# Fitting an antibody Fv to a chemotaxis protein from Erysipelotrichaceae

The most distinctive residue at this site is a helical arginine that meets both chains of the starting antibody, with acidic side chains, a valine and another arginine gathered around it. It belongs to a chemotaxis protein from Erysipelotrichaceae, of which the sequence below may be a single domain. All structures and binding outcomes here are computational predictions, and none comes from an assay.

Target: MATITTNKTKQVVMRNRIDVDGVPCKFQEYTINSDDPAKFNKSEWEADEAAKQLYKENRVAIRTAEAEFEDEVFALSEAMEAEKRRS

Starting Fv: VH: EVQLVESGGGLVQPGGSLRLSCAASGFTLEDFEMHWVRQAPGKGLEWVASIEVDDDYESYADSVKGRFTISADTSKNTAYLQMNSLRAEDTAVYYCARQPPRDKISDDEDSGDYWGQGTLVTVSS VL: DIQMTQSPSSLSASVGDRVTITCRASQSISKHFAWYQQKPGSAPSLLIYSVSNLASGVPSRFSGSRSGTDFTLTISSLQPEDFATYYCQQTDVLDIWTFGQGTKVEIK

Predicted structure:
Amino acid sequence: MATITTNKTKQVVMRNRIDVDGVPCKFQEYTINSDDPAKFNKSEWEADEAAKQLYKENRVAIRTAEAEFEDEVFALSEAMEAEKRRS
Amino acid sequence: EVQLVESGGGLVQPGGSLRLSCAASGFTLEDFEMHWVRQAPGKGLEWVASIEVDDDYESYADSVKGRFTISADTSKNTAYLQMNSLRAEDTAVYYCARQPPRDKISDDEDSGDYWGQGTLVTVSS
Amino acid sequence: DIQMTQSPSSLSASVGDRVTITCRASQSISKHFAWYQQKPGSAPSLLIYSVSNLASGVPSRFSGSRSGTDFTLTISSLQPEDFATYYCQQTDVLDIWTFGQGTKVEIK
């Protein structure tokens, strides 16, 4: 007799748009898979050509915002790791 | 093949100056961030300075601010560390290291993926 | 100001031992954390980047992990070529690198 089991997974996409004085500048996207939350994927890009200069003029503030969002992603990755261990 | 070759080290008296060179090959310097890291004899690693070469954005350790200047010459594919007002505590092997670009779309590392072999600076009376 | 407190300063181990080295950051950092290996007379070489990713050519016996601000380098079965000094490092938003003080792994 066959034994039937299931293996449920989910994918979480976290996205952030960083604006400078209301103007879109930098985007971040992270993808976390529940079957391996510790190895999430990252993408980032500028809004347009003018955003490259805007980024350079606001480097510290934008990089601080990027790092804060990444901390949120890492916290979710750790929570999903803990959840996986309890199952 | 990526290589970094430091040169310009030597013996100098306190208050003196030296310019270190980091000649790069196998990659375009403009696309990367370059770092200088030093190691005093028998001691650990100490970060000194960095430059984002494409926009000339420089950062310095507090211990060297106002005395050291990092720069790059993209036509020679070479980074430099100008060291002025040298002190005995500046005695170390000086390494240059490459950091992968931050502003490219990829899974970036912000770590030193390639290092030179170092050049010794001795500051002594 | 980020500070990295690395422990132990040195350890003695035998070939085949499991070795664990710890680095504590003074404040939260995300994944901007690396481990380096340095042998006498040589430059440091990148071992692990982004907390847990092995650099090219690094054997699978090396692994890295994080719990909060505590970072761990593990060598699952120490080999003769692993006797070296290990440094942790992080990068802040100003591209300042901060190194731990190092851990020397010696043969027992």

HC and LC mark the binder's heavy and light chain residues, and residues without either prefix belong to the target. Numbering runs sequentially along each chain and follows no antibody scheme. Each mutant is built from the reference, meaning the best design so far, and compared with it.

## Heavy CDR3 beside target R63

At the start, target R63 forms salt bridges with HC E52 and LC D95, while target R59 pairs with HC E52 and HC D55. Farther along the helix, light CDR1 meets the acidic E70 and D71.

Once HC R102Q is made, the binder is predicted to grip the target more loosely than the reference does. HC R102 sits close to target R63, so removing its positive charge might seem helpful. Yet the glutamine mutant has no reliable modelled pose. The arginine may contribute something its contacts don't reveal, and it stays.

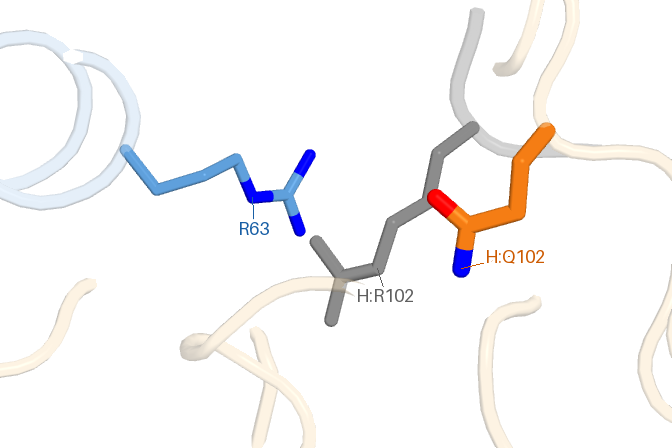
HC R102Q beside target R63, with the old side chain in gray, the new one in orange and the target in blue. Here and below, any dashes link polar atoms that lie close in one sampled model; the discussion ignores those that don't recur across predictions.

## The light chain along the helix

With LC I29V and LC S30G in CDR1, predicted affinity increases relative to the reference. LC S30 hydrogen bonds to target E70 and rests against E70 and D71, whereas the glycine bonds to D71 through its backbone. LC V29 only grazes A67 and D71, much as the isoleucine grazes D71. Nearby, LC S28 gains packing against E68 and a hydrogen bond to D71, and HC R102 finds a salt bridge with E66. Smaller residues may let the loop settle against the helix, though neither mutation can take the credit alone. Both carry forward.

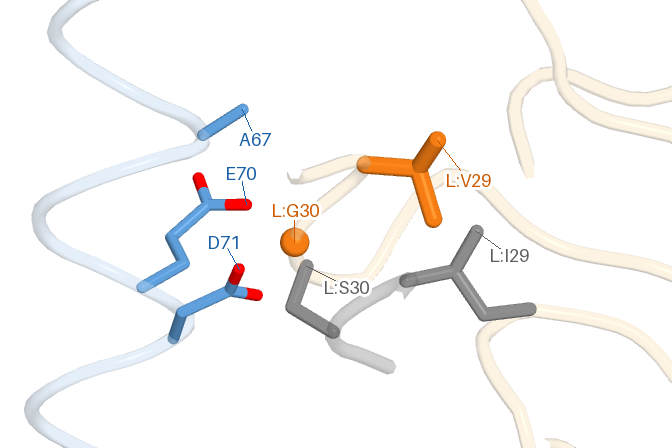
LC S30G and LC I29V with target A67, E70 and D71.

Next is LC L94F in CDR3, and the computed verdict is stabilizing for binding. Leucine and phenylalanine both make only glancing contact with target V60 and T64, so the local contacts don't explain the gain. Elsewhere, LC D92 adds a backbone hydrogen bond to R63, while HC D55 loses its salt bridge with R59. This mutant becomes the reference.

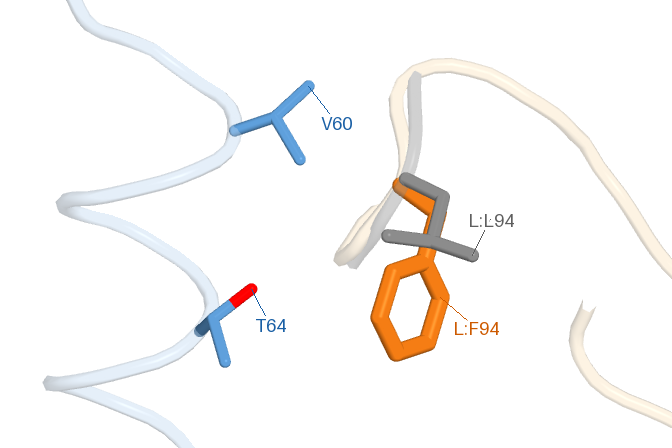
LC L94F with target V60 and T64.

Taken together, LC S28T, LC G30R, LC V51G and LC D92N are expected to bind far less tightly than the reference. The new arginine pairs with target D71, lies against E70 and hydrogen bonds to the backbone of A67. The other mutated positions lose steady contact: LC 28 with E68 and D71, LC 51 with F74, and LC 92 with R63, including a salt bridge. The pose also shifts. These losses probably outweigh what the arginine adds, and none of the mutations is kept.

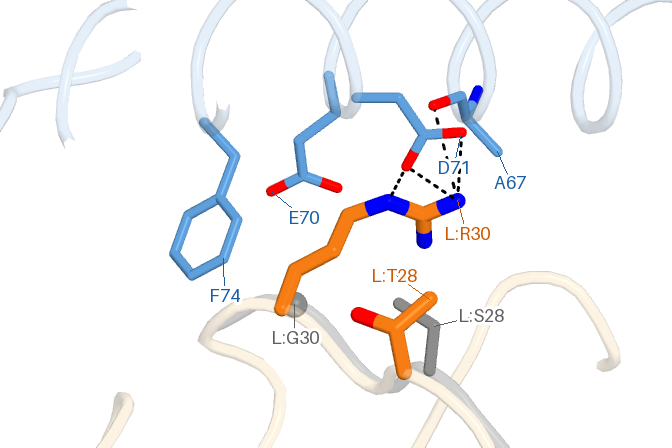
LC G30R and LC S28T with target A67, E70, D71 and F74, the old binder laid onto the new pose.

HC E52Y with LC S28F, LC V29I and LC D92L is a probable wash for predicted binding. The tyrosine gives up a salt bridge with target R59. LC F28 trades a hydrogen bond for packing across A67, E68 and D71, while LC I29 only brushes A67. LC L92 loses the salt bridge with R63 but keeps the backbone hydrogen bond and leans against that arginine. In the shifted pose, HC Y57 gains packing with K56 and HC R102 loses its pairing with E66. New packing may roughly offset the lost charge pairs. The reference stays.

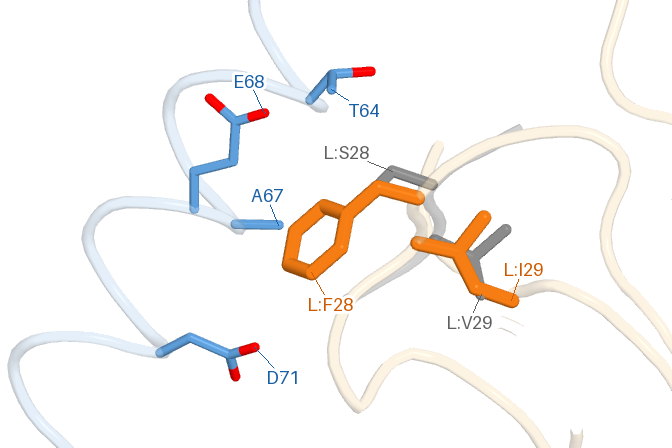
LC S28F and LC V29I with target T64, A67, E68 and D71, the old binder laid onto the new pose.

Once LC D92L is made alone, the modelled grip is far looser than the reference's. The aspartate offers target R63 a salt bridge and a backbone hydrogen bond, and with leucine no dependable pose emerges. The acid seems important in this background. Since the previous mutant tolerates the same leucine, its other mutations presumably compensate. LC D92 is retained.

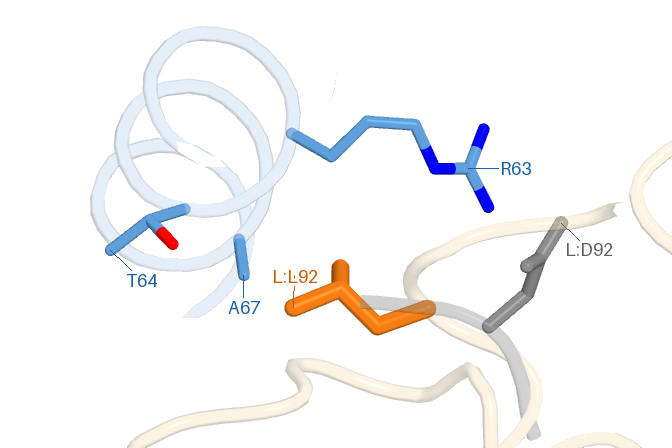
LC D92L with target R63, T64 and A67.

## Around target F40 and F74

With HC I105P, LC K31L, LC S52I and LC D92E, predicted affinity rises above the reference. LC K31 lies against target E70 and F74, but also against the like-charged K42. Leucine removes that repulsion, keeps the backbone hydrogen bond to E70 and nestles among Y30, F40, E70, V73 and F74. LC I52 reaches A38, F40 and F74, where serine has no steady contact. Nonpolar side chains plausibly suit this aromatic patch.

Meanwhile, LC E92 leaves R63 for packing and a hydrogen bond at A67, despite nearby acids E66 and E70. HC P105 just skims K42 and S43, and HC R102 gains salt bridges with E44 and E70. The contributions can't be separated, and all four mutations carry forward.

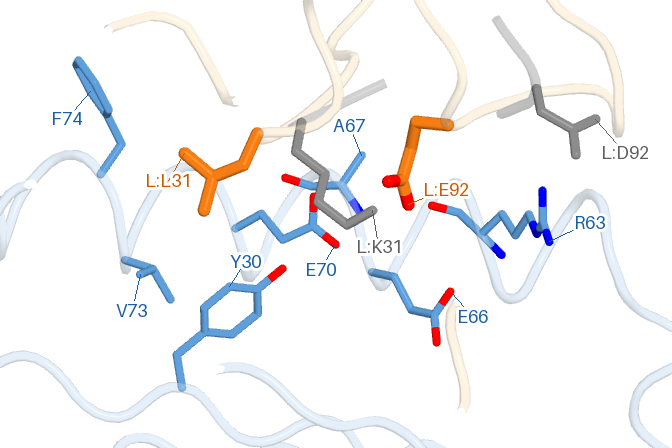
LC K31L and LC D92E with target Y30, R63, E66, A67, E70, V73 and F74.

For HC D103N, LC H32G and LC F94G together, the predicted verdict is stabilizing. HC D103 sits near target E46, acid beside acid, while the neutral asparagine lightly touches F40 and N41. LC G32 gives up the histidine's hydrogen bond to E70, and LC G94 exchanges packing against V60 for a backbone hydrogen bond to R63. HC E33 also gains a salt bridge with R63, and LC N53 settles against A38. Less repulsion and more flexible loops could both contribute. This is the new reference.

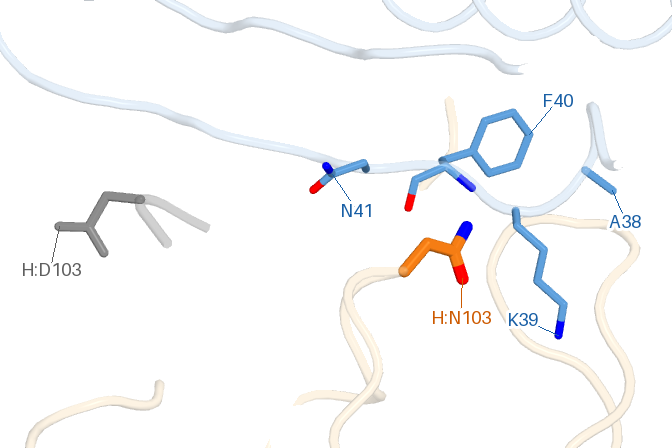
HC D103N with target A38, K39, F40 and N41, the old binder laid onto the new pose.

## Heavy CDR1 and the target arginines

Taken alone, HC E33Y is expected to bind less tightly than the reference. The glutamate pairs with target R63, whereas tyrosine hardly reaches R59. HC E52 loses its own bridge to R63 as well, and new contacts between HC R102 and E44 apparently don't make up the difference. Charge complementarity seems more useful here than aromatic bulk, so the glutamate stays.

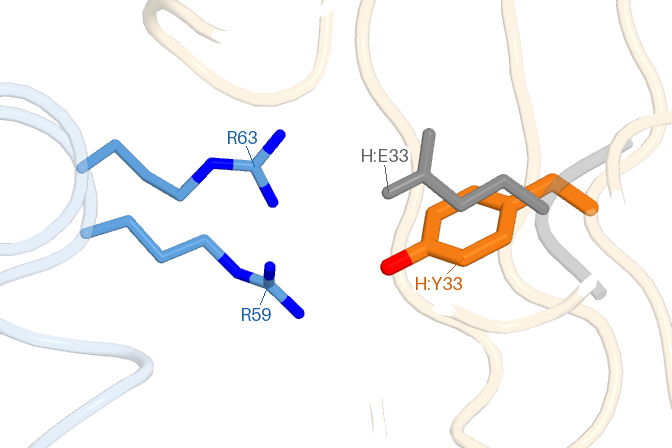
HC E33Y with target R59 and R63.

## The aromatic patch and its rim

LC L31I is a probable impairment of predicted binding, and a large one. Like leucine, isoleucine contacts target Y30, F40, E70 and F74 and makes the backbone hydrogen bond to E70, so its own contacts don't explain the drop. The losses lie nearby: LC S28 and LC N53 lose hydrogen bonds to the backbones of A67 and A38, respectively, and LC S50 comes off F40. Branching closer to the backbone may change how the surrounding loops sit. Leucine stays.

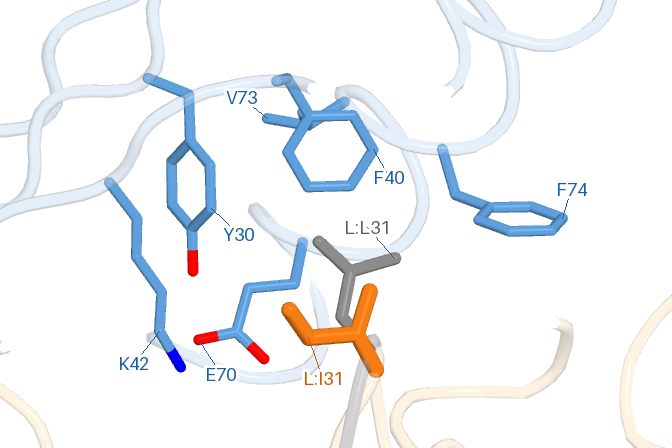
LC L31I with target Y30, F40, K42, E70, V73 and F74.

Once HC E52Q, LC V29H and LC L31N are made, the binder is predicted to hold far more loosely than the reference. The glutamine forfeits salt bridges with target R59 and R63. LC N31 keeps hold of E70 but loses Y30, F40 and F74, while LC H29 remains as marginal as the valine. Weakening the charged and aromatic regions together likely explains the drop, despite a new bridge from HC D54 to K56. The reference is unchanged.

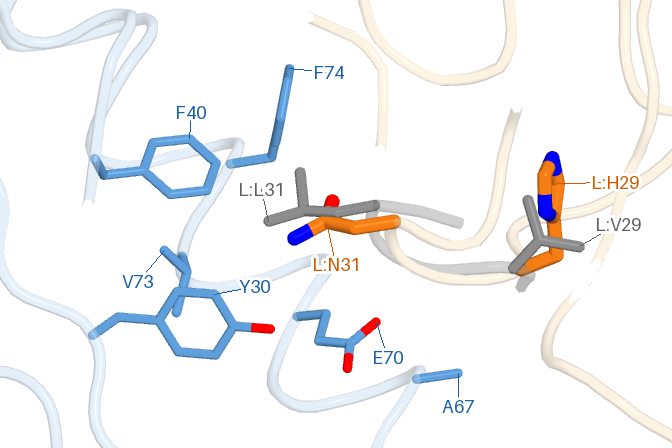
LC L31N and LC V29H with target Y30, F40, A67, E70, V73 and F74.

With HC N103T in CDR3, computed affinity about matches the reference. Threonine turns a faint contact into a hydrogen bond with the backbone of target F40. Its neighbour HC K104 gains a salt bridge with D36 and a backbone hydrogen bond with K39, while LC N53 loses packing against A38. The added polar contacts bring no clear benefit, perhaps because they replace similar bonds to water. Asparagine is kept.

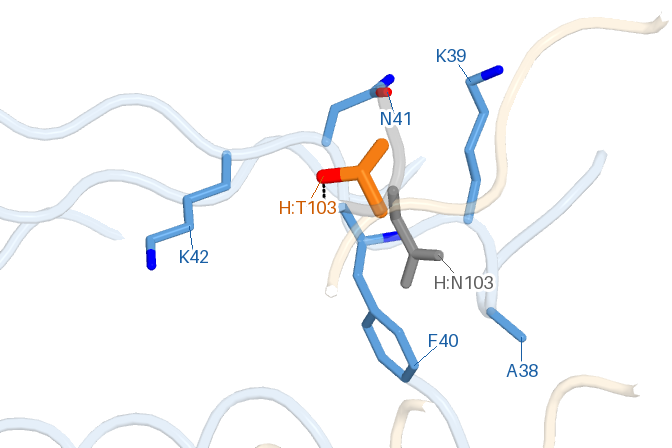
HC N103T with target A38, K39, F40, N41 and K42.

The next mutant combines LC G30Y, LC L31Y, LC N53S and LC E92D, and the predicted verdict is strongly destabilizing. In the reference, LC G30 skims the helix, LC L31 occupies the aromatic patch, LC N53 holds target A38 and LC E92 rests on A67. The mutant gives no trustworthy pose to compare. Adjacent tyrosines may crowd the loop, but that is conjecture, and the set is dropped.

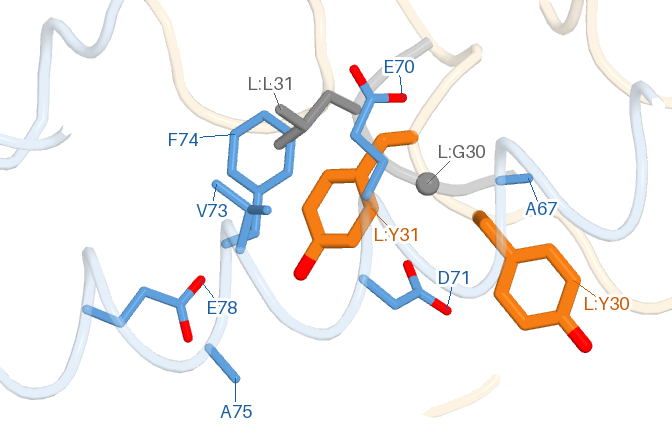
LC L31Y and LC G30Y with target A67, E70, D71, V73, F74, A75 and E78.

## The helix from target K56 to A67

HC Y57R in CDR2 is a probable large impairment of modelled binding. The tyrosine lies against target K56 and R59, whose long cationic side chains suit an aromatic ring. Arginine still contacts R59 but puts positive charge beside it. HC E33 and HC E52 both lose their bridges to R63, and LC S50 leaves F40, suggesting that the repulsion unsettles the wider interface. Tyrosine stays.

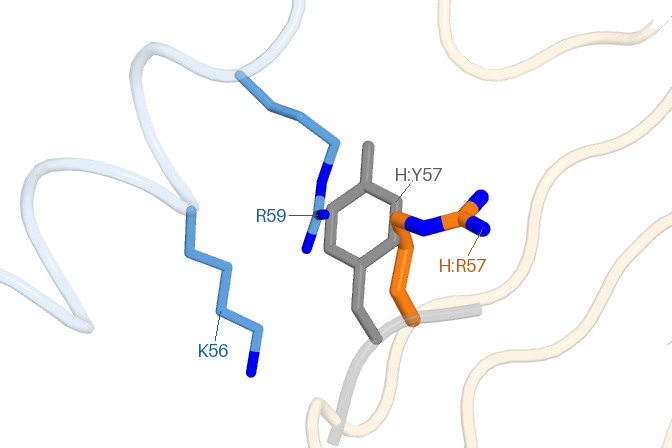
HC Y57R with target K56 and R59.

Taken together, HC S111Q, LC N53S, LC E92G and LC D95P are expected to bind less tightly than the reference. HC 111 has no steady target contact either way, and LC 95 stays at the fringe of V60 and R63. Serine at LC 53 loses the hydrogen bond and packing at A38. Glycine at LC 92 removes an acid near E66 and E70 but also gives up packing against A67. The shorter side chains may simply lack the reach. None of these mutations is kept.

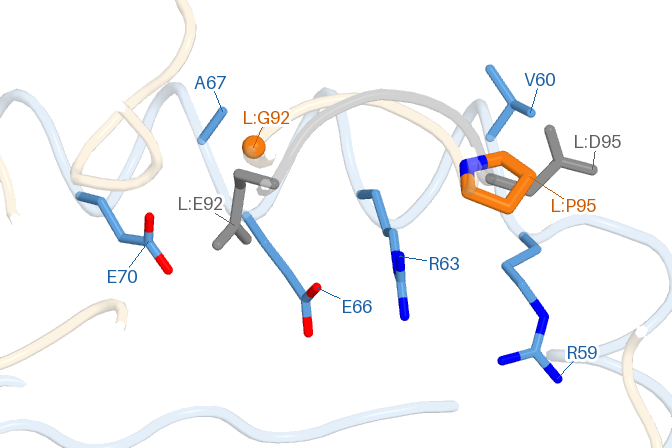
LC E92G and LC D95P with target R59, V60, R63, E66, A67 and E70.

## The whole interface

The best design overall is the reference established by HC D103N, LC H32G and LC F94G, and it is predicted to bind far better than the start. Relative to the starting Fv, it carries HC D103N, HC I105P, LC I29V, LC S30G, LC K31L, LC H32G, LC S52I, LC D92E and LC L94G.

Final Fv: VH: EVQLVESGGGLVQPGGSLRLSCAASGFTLEDFEMHWVRQAPGKGLEWVASIEVDDDYESYADSVKGRFTISADTSKNTAYLQMNSLRAEDTAVYYCARQPPRNKPSDDEDSGDYWGQGTLVTVSS VL: DIQMTQSPSSLSASVGDRVTITCRASQSVGLGFAWYQQKPGSAPSLLIYSVINLASGVPSRFSGSRSGTDFTLTISSLQPEDFATYYCQQTEVGDIWTFGQGTKVEIK

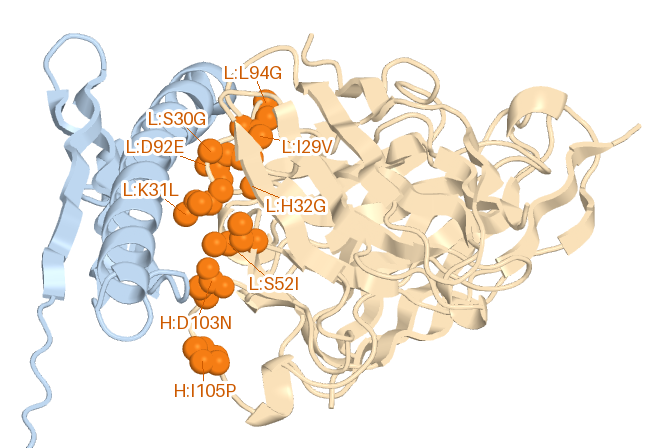
The final complex, with the target in pale blue, the binder in pale orange and side chains that differ from the start as orange spheres.

At the basic end of the helix, the predictions favor acids at HC 33 and HC 52 to pair with target R63 and, for the latter, R59, plus tyrosine at HC 57 against K56 and R59. At the aromatic patch they favor leucine at LC 31, supported by nonpolar LC V51 and LC I52 against F74 and by LC N53 bonding to A38. Along the helix, LC S28 and framework LC R66 hold D71, and LC E92 rests on A67. Glycines at LC 30, LC 32 and LC 94 belong to favored combinations, though none is tested alone.

The predictions disfavor arginine at HC 57, tyrosine at HC 33 and even the conservative change to isoleucine at LC 31. Removing the charge from HC 102 or LC 92 is also risky, although the cost at LC 92 depends on the accompanying mutations. Overall, they favor a binder that meets the arginines with acids and the aromatic patch with well-fitted aliphatic side chains.